# A helical minibinder against a Bacillota hydrolase

The binder in this study covers a mixed surface of helices and loops on a hydrolase from Bacillota. Leucine, proline and aromatic side chains lie there among polar groups and charged residues. Every verdict on binding here, like every structure, comes from computation rather than experiment.

Target sequence: MVQSIIFDMDGTLFQTDKILELSLDDTFNHLRSLNKWDTVTPIDKYREMMGVPLPKVWEALLPNYSNEIREQTDAYFLERLIENIKSGKGALYPNVKEVFSYLIENNYSIYIASNGLTEYLKAIVSYYNLDQWVTETFSIQDIQTLDKGDLVKAIIKKYDIKKATVVGDRLSDIKAAKDNDLIAIGCNFDFAQEDELAQADLVIDNLMELKTVLAKMENSFQ

Starting binder, 65 residues: MKLSEEDYKKLEAYIRASPYYYDAFKEFVDNGFTGIDKEQFNRFLLDFGIFDDEALDLLAKLQKQ

This is the structural model for those sequences.
Amino acid sequence: MVQSIIFDMDGTLFQTDKILELSLDDTFNHLRSLNKWDTVTPIDKYREMMGVPLPKVWEALLPNYSNEIREQTDAYFLERLIENIKSGKGALYPNVKEVFSYLIENNYSIYIASNGLTEYLKAIVSYYNLDQWVTETFSIQDIQTLDKGDLVKAIIKKYDIKKATVVGDRLSDIKAAKDNDLIAIGCNFDFAQEDELAQADLVIDNLMELKTVLAKMENSFQ
Amino acid sequence: MKLSEEDYKKLEAYIRASPYYYDAFKEFVDNGFTGIDKEQFNRFLLDFGIFDDEALDLLAKLQKQ
């Protein structure tokens, strides 16, 4: 029986933290060129704020600046983020392509389900040629809700999927699996939170572990 | 599902932090997804979807009330 694997993108396949930090540095280089900043990029303070919406980040990093400057900074950062991805300055997690090749060789179908917007996901997929292995990449923009569980449900319906596993690093991935009666594999990577991962069926510390975990699951169903 | 008082405070803090998102969020609350301008919606997803699954979860709960 063909099985399906549904991956998250950010923090699971793509090292989103690294591209964010690069784009932050671009942004502060820009501020320095305008004589609005005179020290190093506040990367450590930014790292303490991972998971905070960008407007709150700018409020914390630029507290003595006008809202207009913060909004301009935000627009510049987002523009740099997309451009840095399109120019290949990001990175996949180790062994993504090797694991994808293993999955295809072992008759898995691969899908991506992400809260990222379509243009962002297309930039990553295009740069790394992930379409060689991935059947389709789905954005939360593809549905009428903001619930990743509904996104996974739409994938299942579109491809008439009978058996699947969801692989992701955050609670939204784990809940999406549970809402659809699927197995949730949590990735203990850069954005992971211990209390969220505790809710997964299994946790891995690197993507190569999928080869062992999935093989054991197939043998259990024999 | 109705948002808790704590969840509403978190969501309100996100809105108050950025005038850019105020218009998009207000359109979302008033008209759902179909009321949000595409550029504002794309900007919203980049800021929330990449960085904070909790914010998207709160908005999804609100949408399903």
């Amino acid at each position: 029986m063909v099985q399906s694997i549904i991956f998250d993108m950010d923090g699971t396949l793509f090292q989103t933290d690294k591209i964010l930090e690069l784009s932050l540095d671009d942004t502060f280089n820009h501020l320095r060129s305008l004589n609005k900043w005179d020290t190093v990029t506040p990367i450590d303070k930014y790292r303490e704020m991972m998971g905070v919406p960008l407007p709150k980040v700018w409020e914390a990093l630029l507290p003595n600046y006008s809202n207009e400057i913060r909004e301009q900074t935000d627009a510049y950062f987002l523009e740099r983020l997309i451009e840095n991805i399109k120019s290949g300055k990001g990175a996949l997690y180790p062994n993504v392509k090797e694991v994808f090749s293993y999955l295809i060789e072992n008759n898995y179908s691969i899908y991506i389900a992400s809260n990222g917007l379509t243009e962002y996901l297309k930039a990553i997929v295009s740069y790394y040629n992930l379409d060689q292995w991935v059947t389709e990449t789905f954005s939360i923009q593809d549905i009428q809700t903001l619930d990743k569980g509904d996104l996974v449900k739409a994938i299942i319906k579109k491809y008439d999927i009978k058996k699947a596993t969801v692989v992701g690093d955050r609670l939204s991935d784990i809940k999406a699996a549970k809402d659809n009666d699927l197995i949730a594999i949590g990735c203990n990577f850069d954005f992971a939170q211990e209390d969220e991962l505790a809710q997964a069926d299994l946790v891995i510390d690197n993507l190569m572990e999928l080869k062992t975990v999935l093989a054991k699951m197939e043998n259990s169903f024999q | 599902m109705k948002l808790s008082e704590e969840d509403y405070k978190k969501l309100e803090a996100y809105i108050r932090a950025s005038p850019y998102y105020y218009d998009a969020f207000k359109e979302f609350v008033d008209n759902g997804f179909t009321g949000i301008d595409k550029e504002q919606f794309n900007r919203f997803l980049l800021d929330f979807g990449i960085f904070d699954d909790e914010a998207l979860d709160l908005l999804a709960k609100l949408q399903k009330q």

Each mutant is made from the best design so far and compared with it. The starting design cannot be placed reliably on the target, so what its residues touch is unknown.

## The binder's third helix and its neighbours

The first mutant reverses a charge in the binder's third helix with D47→K and adds a hydroxyl in the fourth with A60→S. The predicted effect is negative. No dependable binding arrangement emerges, and both swaps are dropped.

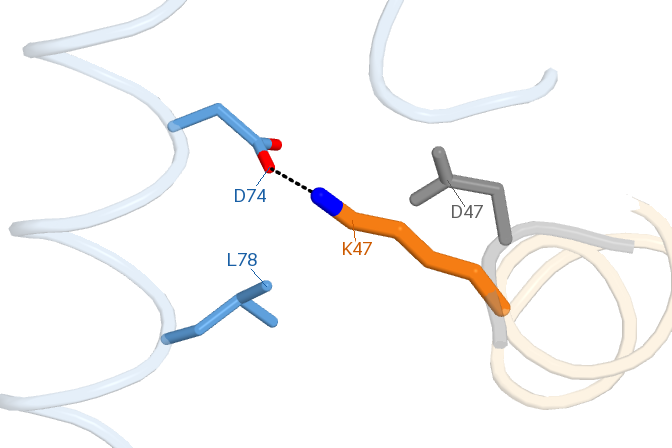
Overlay of D47→K near target D74 and L78, with the old side chain gray, the new one orange and target residues blue. Each close-up shows one of several predicted models, with close polar atoms joined by dashes; a bond that most other predictions lack is treated as absent in the text.

A17→W puts a large ring on the first helix, while F33→G takes one from a loop. This pair is predicted to be deleterious, and the binder's position stays unresolved.

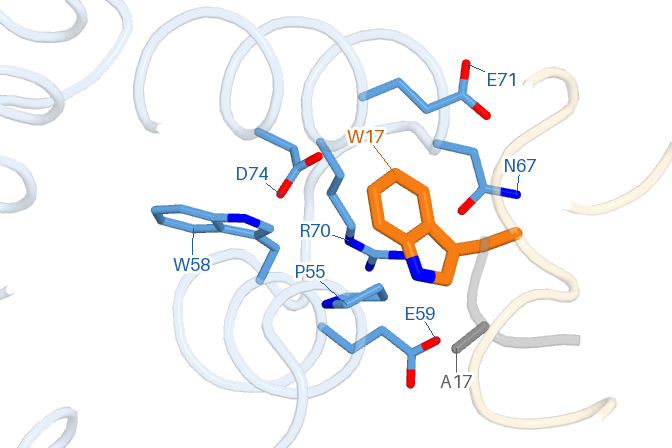
A17→W among target residues including P55, W58, E59 and R70.

The next mutant makes two binder sites more hydrophobic, through A17→F and D47→L. By the model, it is less likely to bind than the start, with no trustworthy contacts to say why.

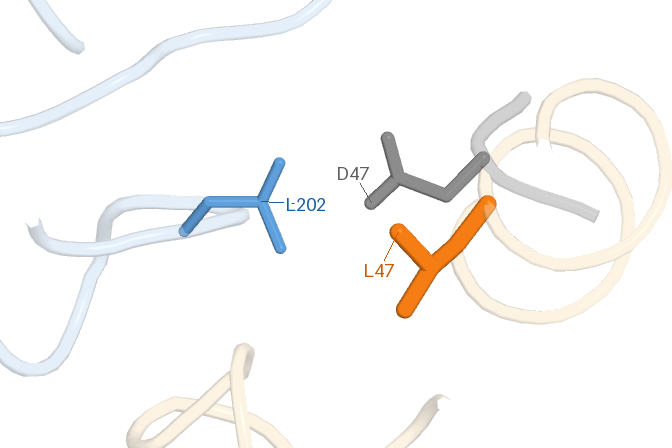
Overlay of D47→L with target L202.

D47→H replaces the acid with an imidazole, and A60→G removes a methyl group. Together they are predicted to be harmful. Glycine may loosen the fourth helix, but the complex is too uncertain to tell.

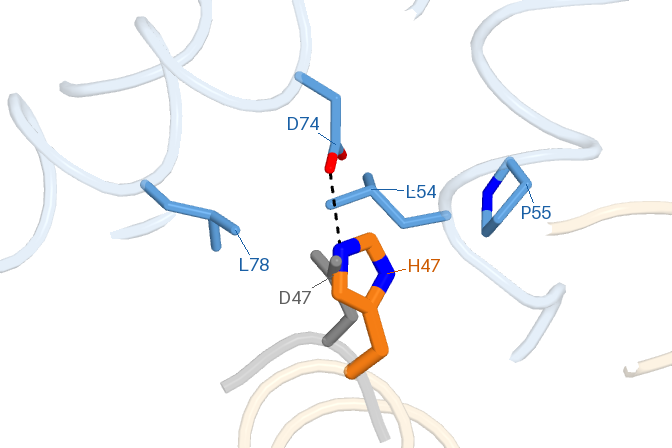
D47→H with target L54, P55, D74 and L78.

Y14→V and F41→N strip aromatic rings from the first and third helices. Their predicted effect is negative, and the mutant finds no definite site.

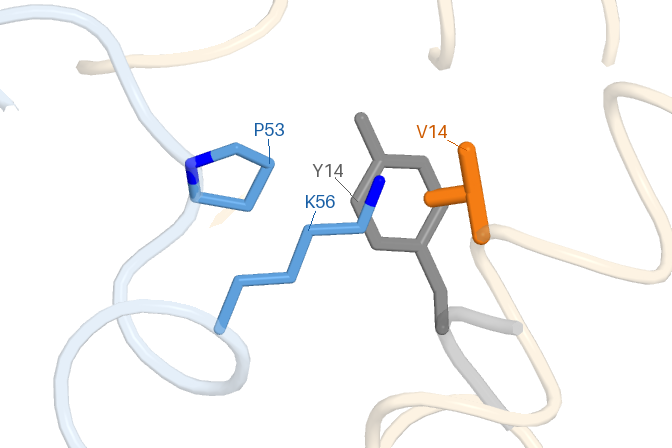
Y14→V beside target P53 and K56.

Y21→F removes a hydroxyl from the second helix, while F51→R exchanges a ring for a positive charge in the third. The model makes binding less likely, again without a reliable placement.

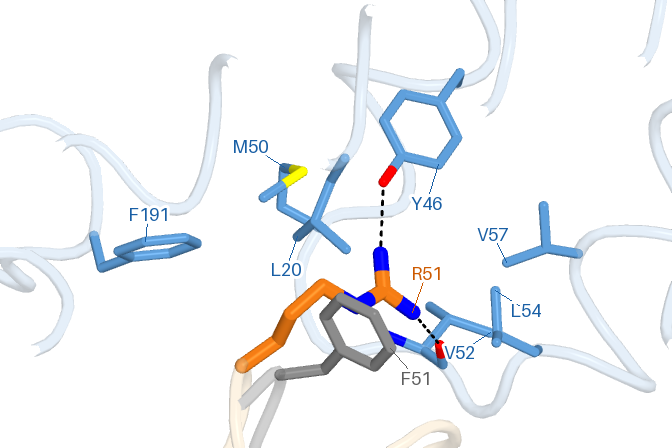
F51→R among target residues including L20, V52 and L54.

L45→V and I50→V each trim a carbon from the third helix. Conservative as they are, the swaps are jointly predicted to be deleterious, and the interface remains undefined.

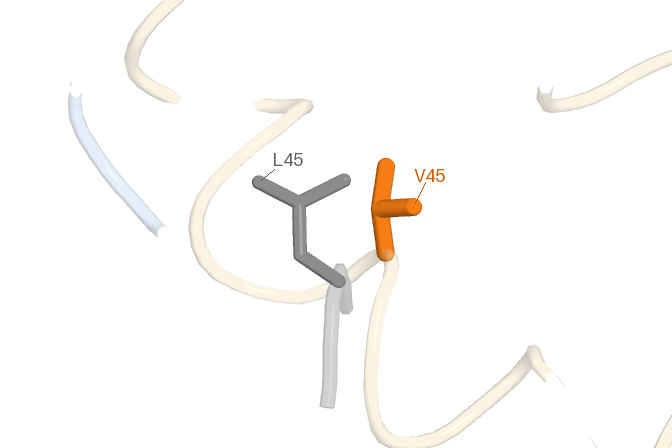
Overlay of L45→V, with no target residue close enough to draw.

R43→E reverses a third-helix charge, and L59→G deletes a fourth-helix side chain. The predicted effect is negative. Losing leucine could weaken the binder's fold, though no credible complex supports that guess.

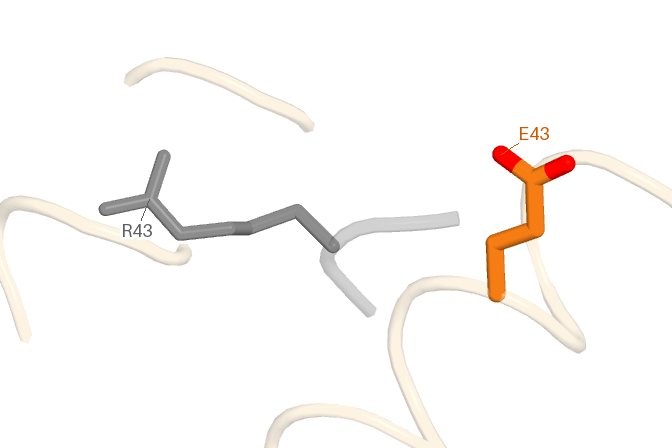
Overlay of R43→E, with no target residue within drawing range.

R43→H and G49→Y bring two rings into the third helix. This mutant is predicted to be less likely to bind, and its position is too doubtful to interpret.

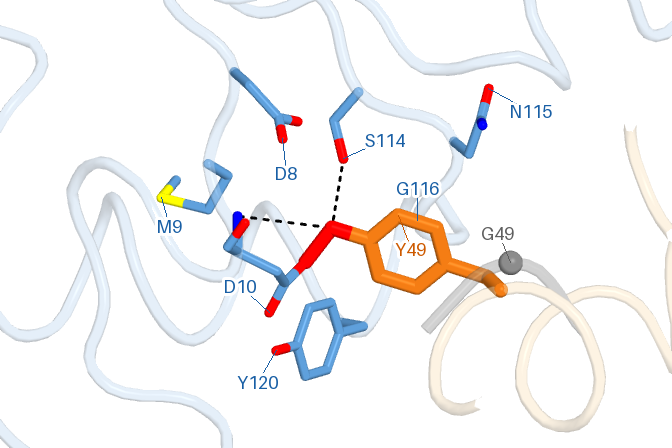
G49→Y with target residues including D10, N115 and Y120.

F33→N and F51→Y make two phenylalanine sites more polar. The combination is predicted to be harmful and gives no settled interface. The start remains the best design so far.

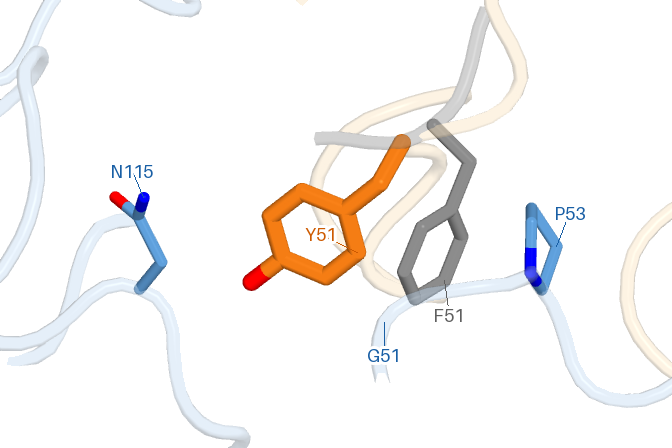
Overlay of F51→Y near target G51, P53 and N115.

## Around the loop between the third and fourth helices

D52→S removes a charge from the binder's connecting loop, and L56→F places a ring in the helix that follows. Neither old residue has known contacts. The predicted effect is positive, and the binder now takes up a defined position.

Binder S52 hydrogen-bonds to the backbone of target G51 and rests against V52 and P53. Binder F56 lies against target N115, I140 and L146. A small, neutral hydroxyl plausibly suits a backbone flanked by nonpolar groups better than a carboxylate, which is costly to take out of water, while phenylalanine offers a broad hydrophobic face. Neither swap can be credited alone, and both are carried forward.

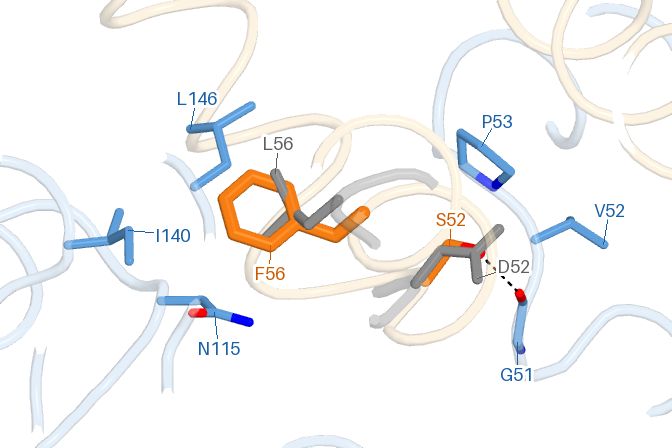
D52→S and L56→F with target G51, V52, P53, N115, I140 and L146.

The next swaps are D47→L and F51→W. Binder D47 shares a backbone-to-backbone hydrogen bond with target L54 and touches L54 and P55, although it sits near the like-charged D74. Binder F51 meets the hydrophobic target residues L20, L54 and F77. The pair is predicted to be strongly deleterious, and the defined position is lost. Tryptophan may be too bulky for the phenylalanine's site, outweighing any relief from removing the acid.

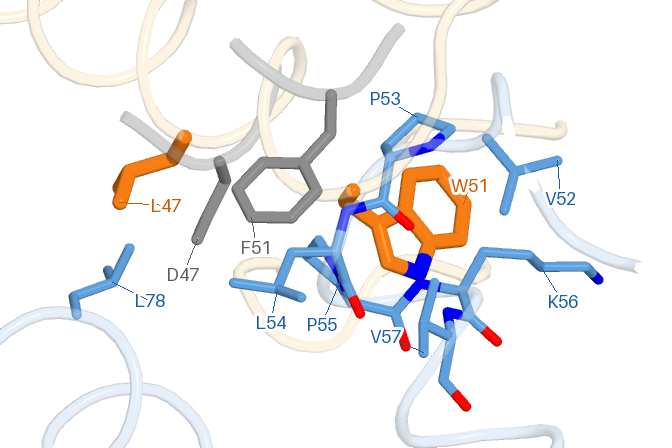
Overlay of D47→L and F51→W with target residues including L54, P55 and L78.

D53→N and F56→Y alter the fourth helix, where binder D53 leans on target R170 and hydrogen-bonds to S172, and binder F56 covers target N115, I140 and L146. By the model, this mutant is far less likely to bind. It can no longer be placed reliably. The acid's charge may matter beside the arginine, or the tyrosine hydroxyl may be hard to bury against nonpolar neighbours. Neither swap is kept.

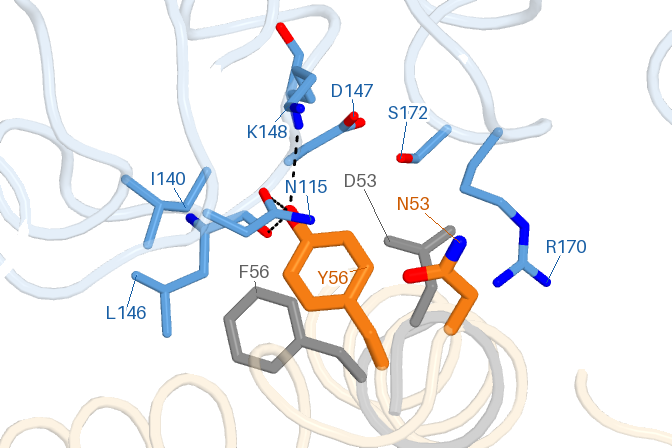
D53→N and F56→Y with target residues including I140, L146, R170 and S172.

## The target surface around L117 and I140

A24→V enlarges a second-helix residue that makes no lasting contact with the target. It comes with L45→V, which shortens a binder side chain lying against target L117, I140 and Q141. The pair is predicted to be highly beneficial, and this mutant becomes the best design so far.

Binder V45 still touches target L117 and I140, but no longer Q141. Binder K38 gains a hydrogen bond to the Q141 backbone, and binder F41 now reaches target I140 and Q144. In exchange, binder F33 leaves target L146, and binder R43 loses its salt bridge to target D74.

The shorter side chain may let the third helix settle differently, or V24 may adjust the binder's internal packing. Since L45→V also appears in the unfavourable pairing with I50→V, any benefit it brings probably depends on the surrounding sequence.

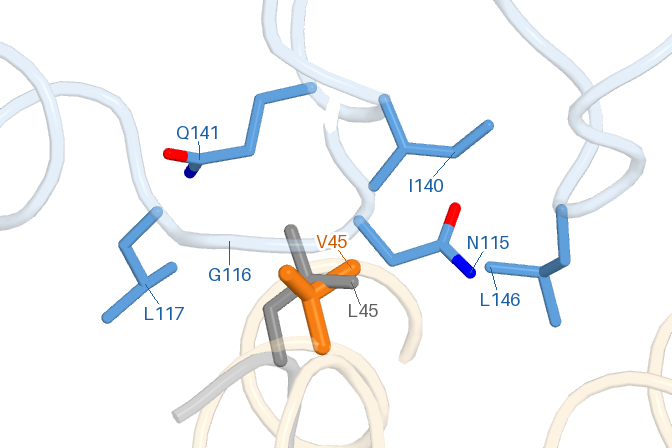
L45→V with target residues including L117, I140 and Q141.

## The target surfaces around P55, S172 and L146

A17→D adds a charge where the binder's alanine touches target P55, K56 and E59. Alongside it, D53→E lengthens an acid that rests on target R170, hydrogen-bonds to both the backbone and side chain of S172, and lies near the like-charged E196. The predicted effect is strongly negative.

Binder D17 only grazes target K56 and E59. Binder E53 keeps R170 and the bond to the S172 side chain, but loses the backbone bond and approaches another target acid, D8. Binder S18, P19 and D47 lose their packing against target P55, N67 and L54, respectively. New contacts from binder V45 to target Q141 and binder D57 to target S172 do not compensate. Repulsion from E59 may lift the end of the first helix, and glutamate may be too long to make both S172 bonds.

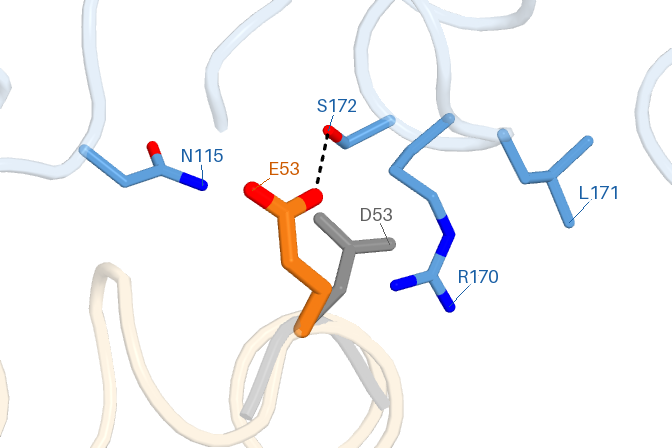
D53→E with target N115, R170, L171 and S172.

F56→W enlarges the ring facing target N115, I140 and L146. Q63→T shortens a binder residue that touches target T145 and hydrogen-bonds to the backbones of Q144 and L146. These swaps are predicted to be very harmful, leaving no dependable complex. The indole may crowd its site, and threonine probably lacks glutamine's reach.

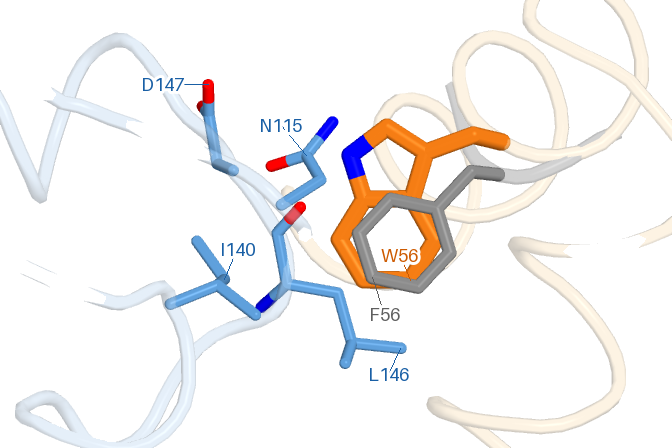
Overlay of F56→W with target N115, I140, L146 and D147.

F28→V shrinks a second-helix residue with no steady partner on the target, while D47→Y replaces the acid beside target L54, P55 and D74. The model makes this mutant much less likely to bind, and its placement becomes uncertain. F28 may support the binder's fold, or tyrosine may not fit, but there are no reliable contacts to decide between these readings.

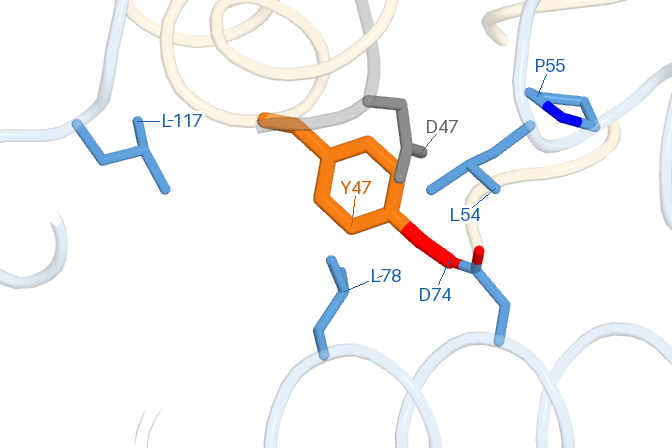
D47→Y with target L54, P55, D74, L78 and L117.

## The interface as a whole

The best design overall carries A24→V, L45→V, D52→S and L56→F. Its interface is modelled with confidence, and it is predicted to be far more likely to bind than the start.

Final sequence: MKLSEEDYKKLEAYIRASPYYYDVFKEFVDNGFTGIDKEQFNRFVLDFGIFSDEAFDLLAKLQKQ

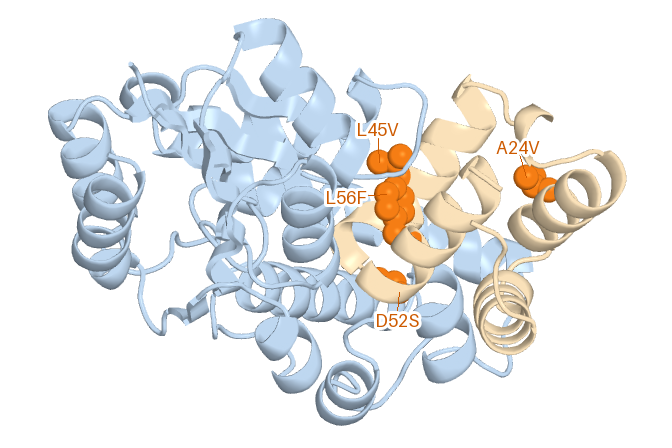
The final complex, with the target pale blue, the binder pale orange and side chains that differ from the start as orange spheres.

The predictions favour a binder that offers hydrophobic side chains of well-matched size. Binder F51 meets target L20, L54, F77 and L78, while binder V45 and L46 share target L117. The binder's F41 and F56 both cover target I140 and L146. Around the target's P53 and P55, the binder sets the rings of Y14, Y21 and F48 beside the small A17 and A55.

The favoured polar residues often reach the target's backbone. A small, neutral serine at binder position 52 bonds to target G51, a short aspartate at 53 to S172, lysine at 38 to Q141, and glutamine at 63 to Q144 and L146. Binder K64 adds salt bridges to target D147 and D150.

The predictions argue against larger or more polar residues at binder positions 51 and 56, bulk or negative charge at 17, and lengthening or neutralising D53. They also favour keeping D47 despite the nearby target D74, since mutants with lysine, leucine, histidine or tyrosine there all fare worse. Because every swap is tested with a partner, each of these cautions is an inference from pairs.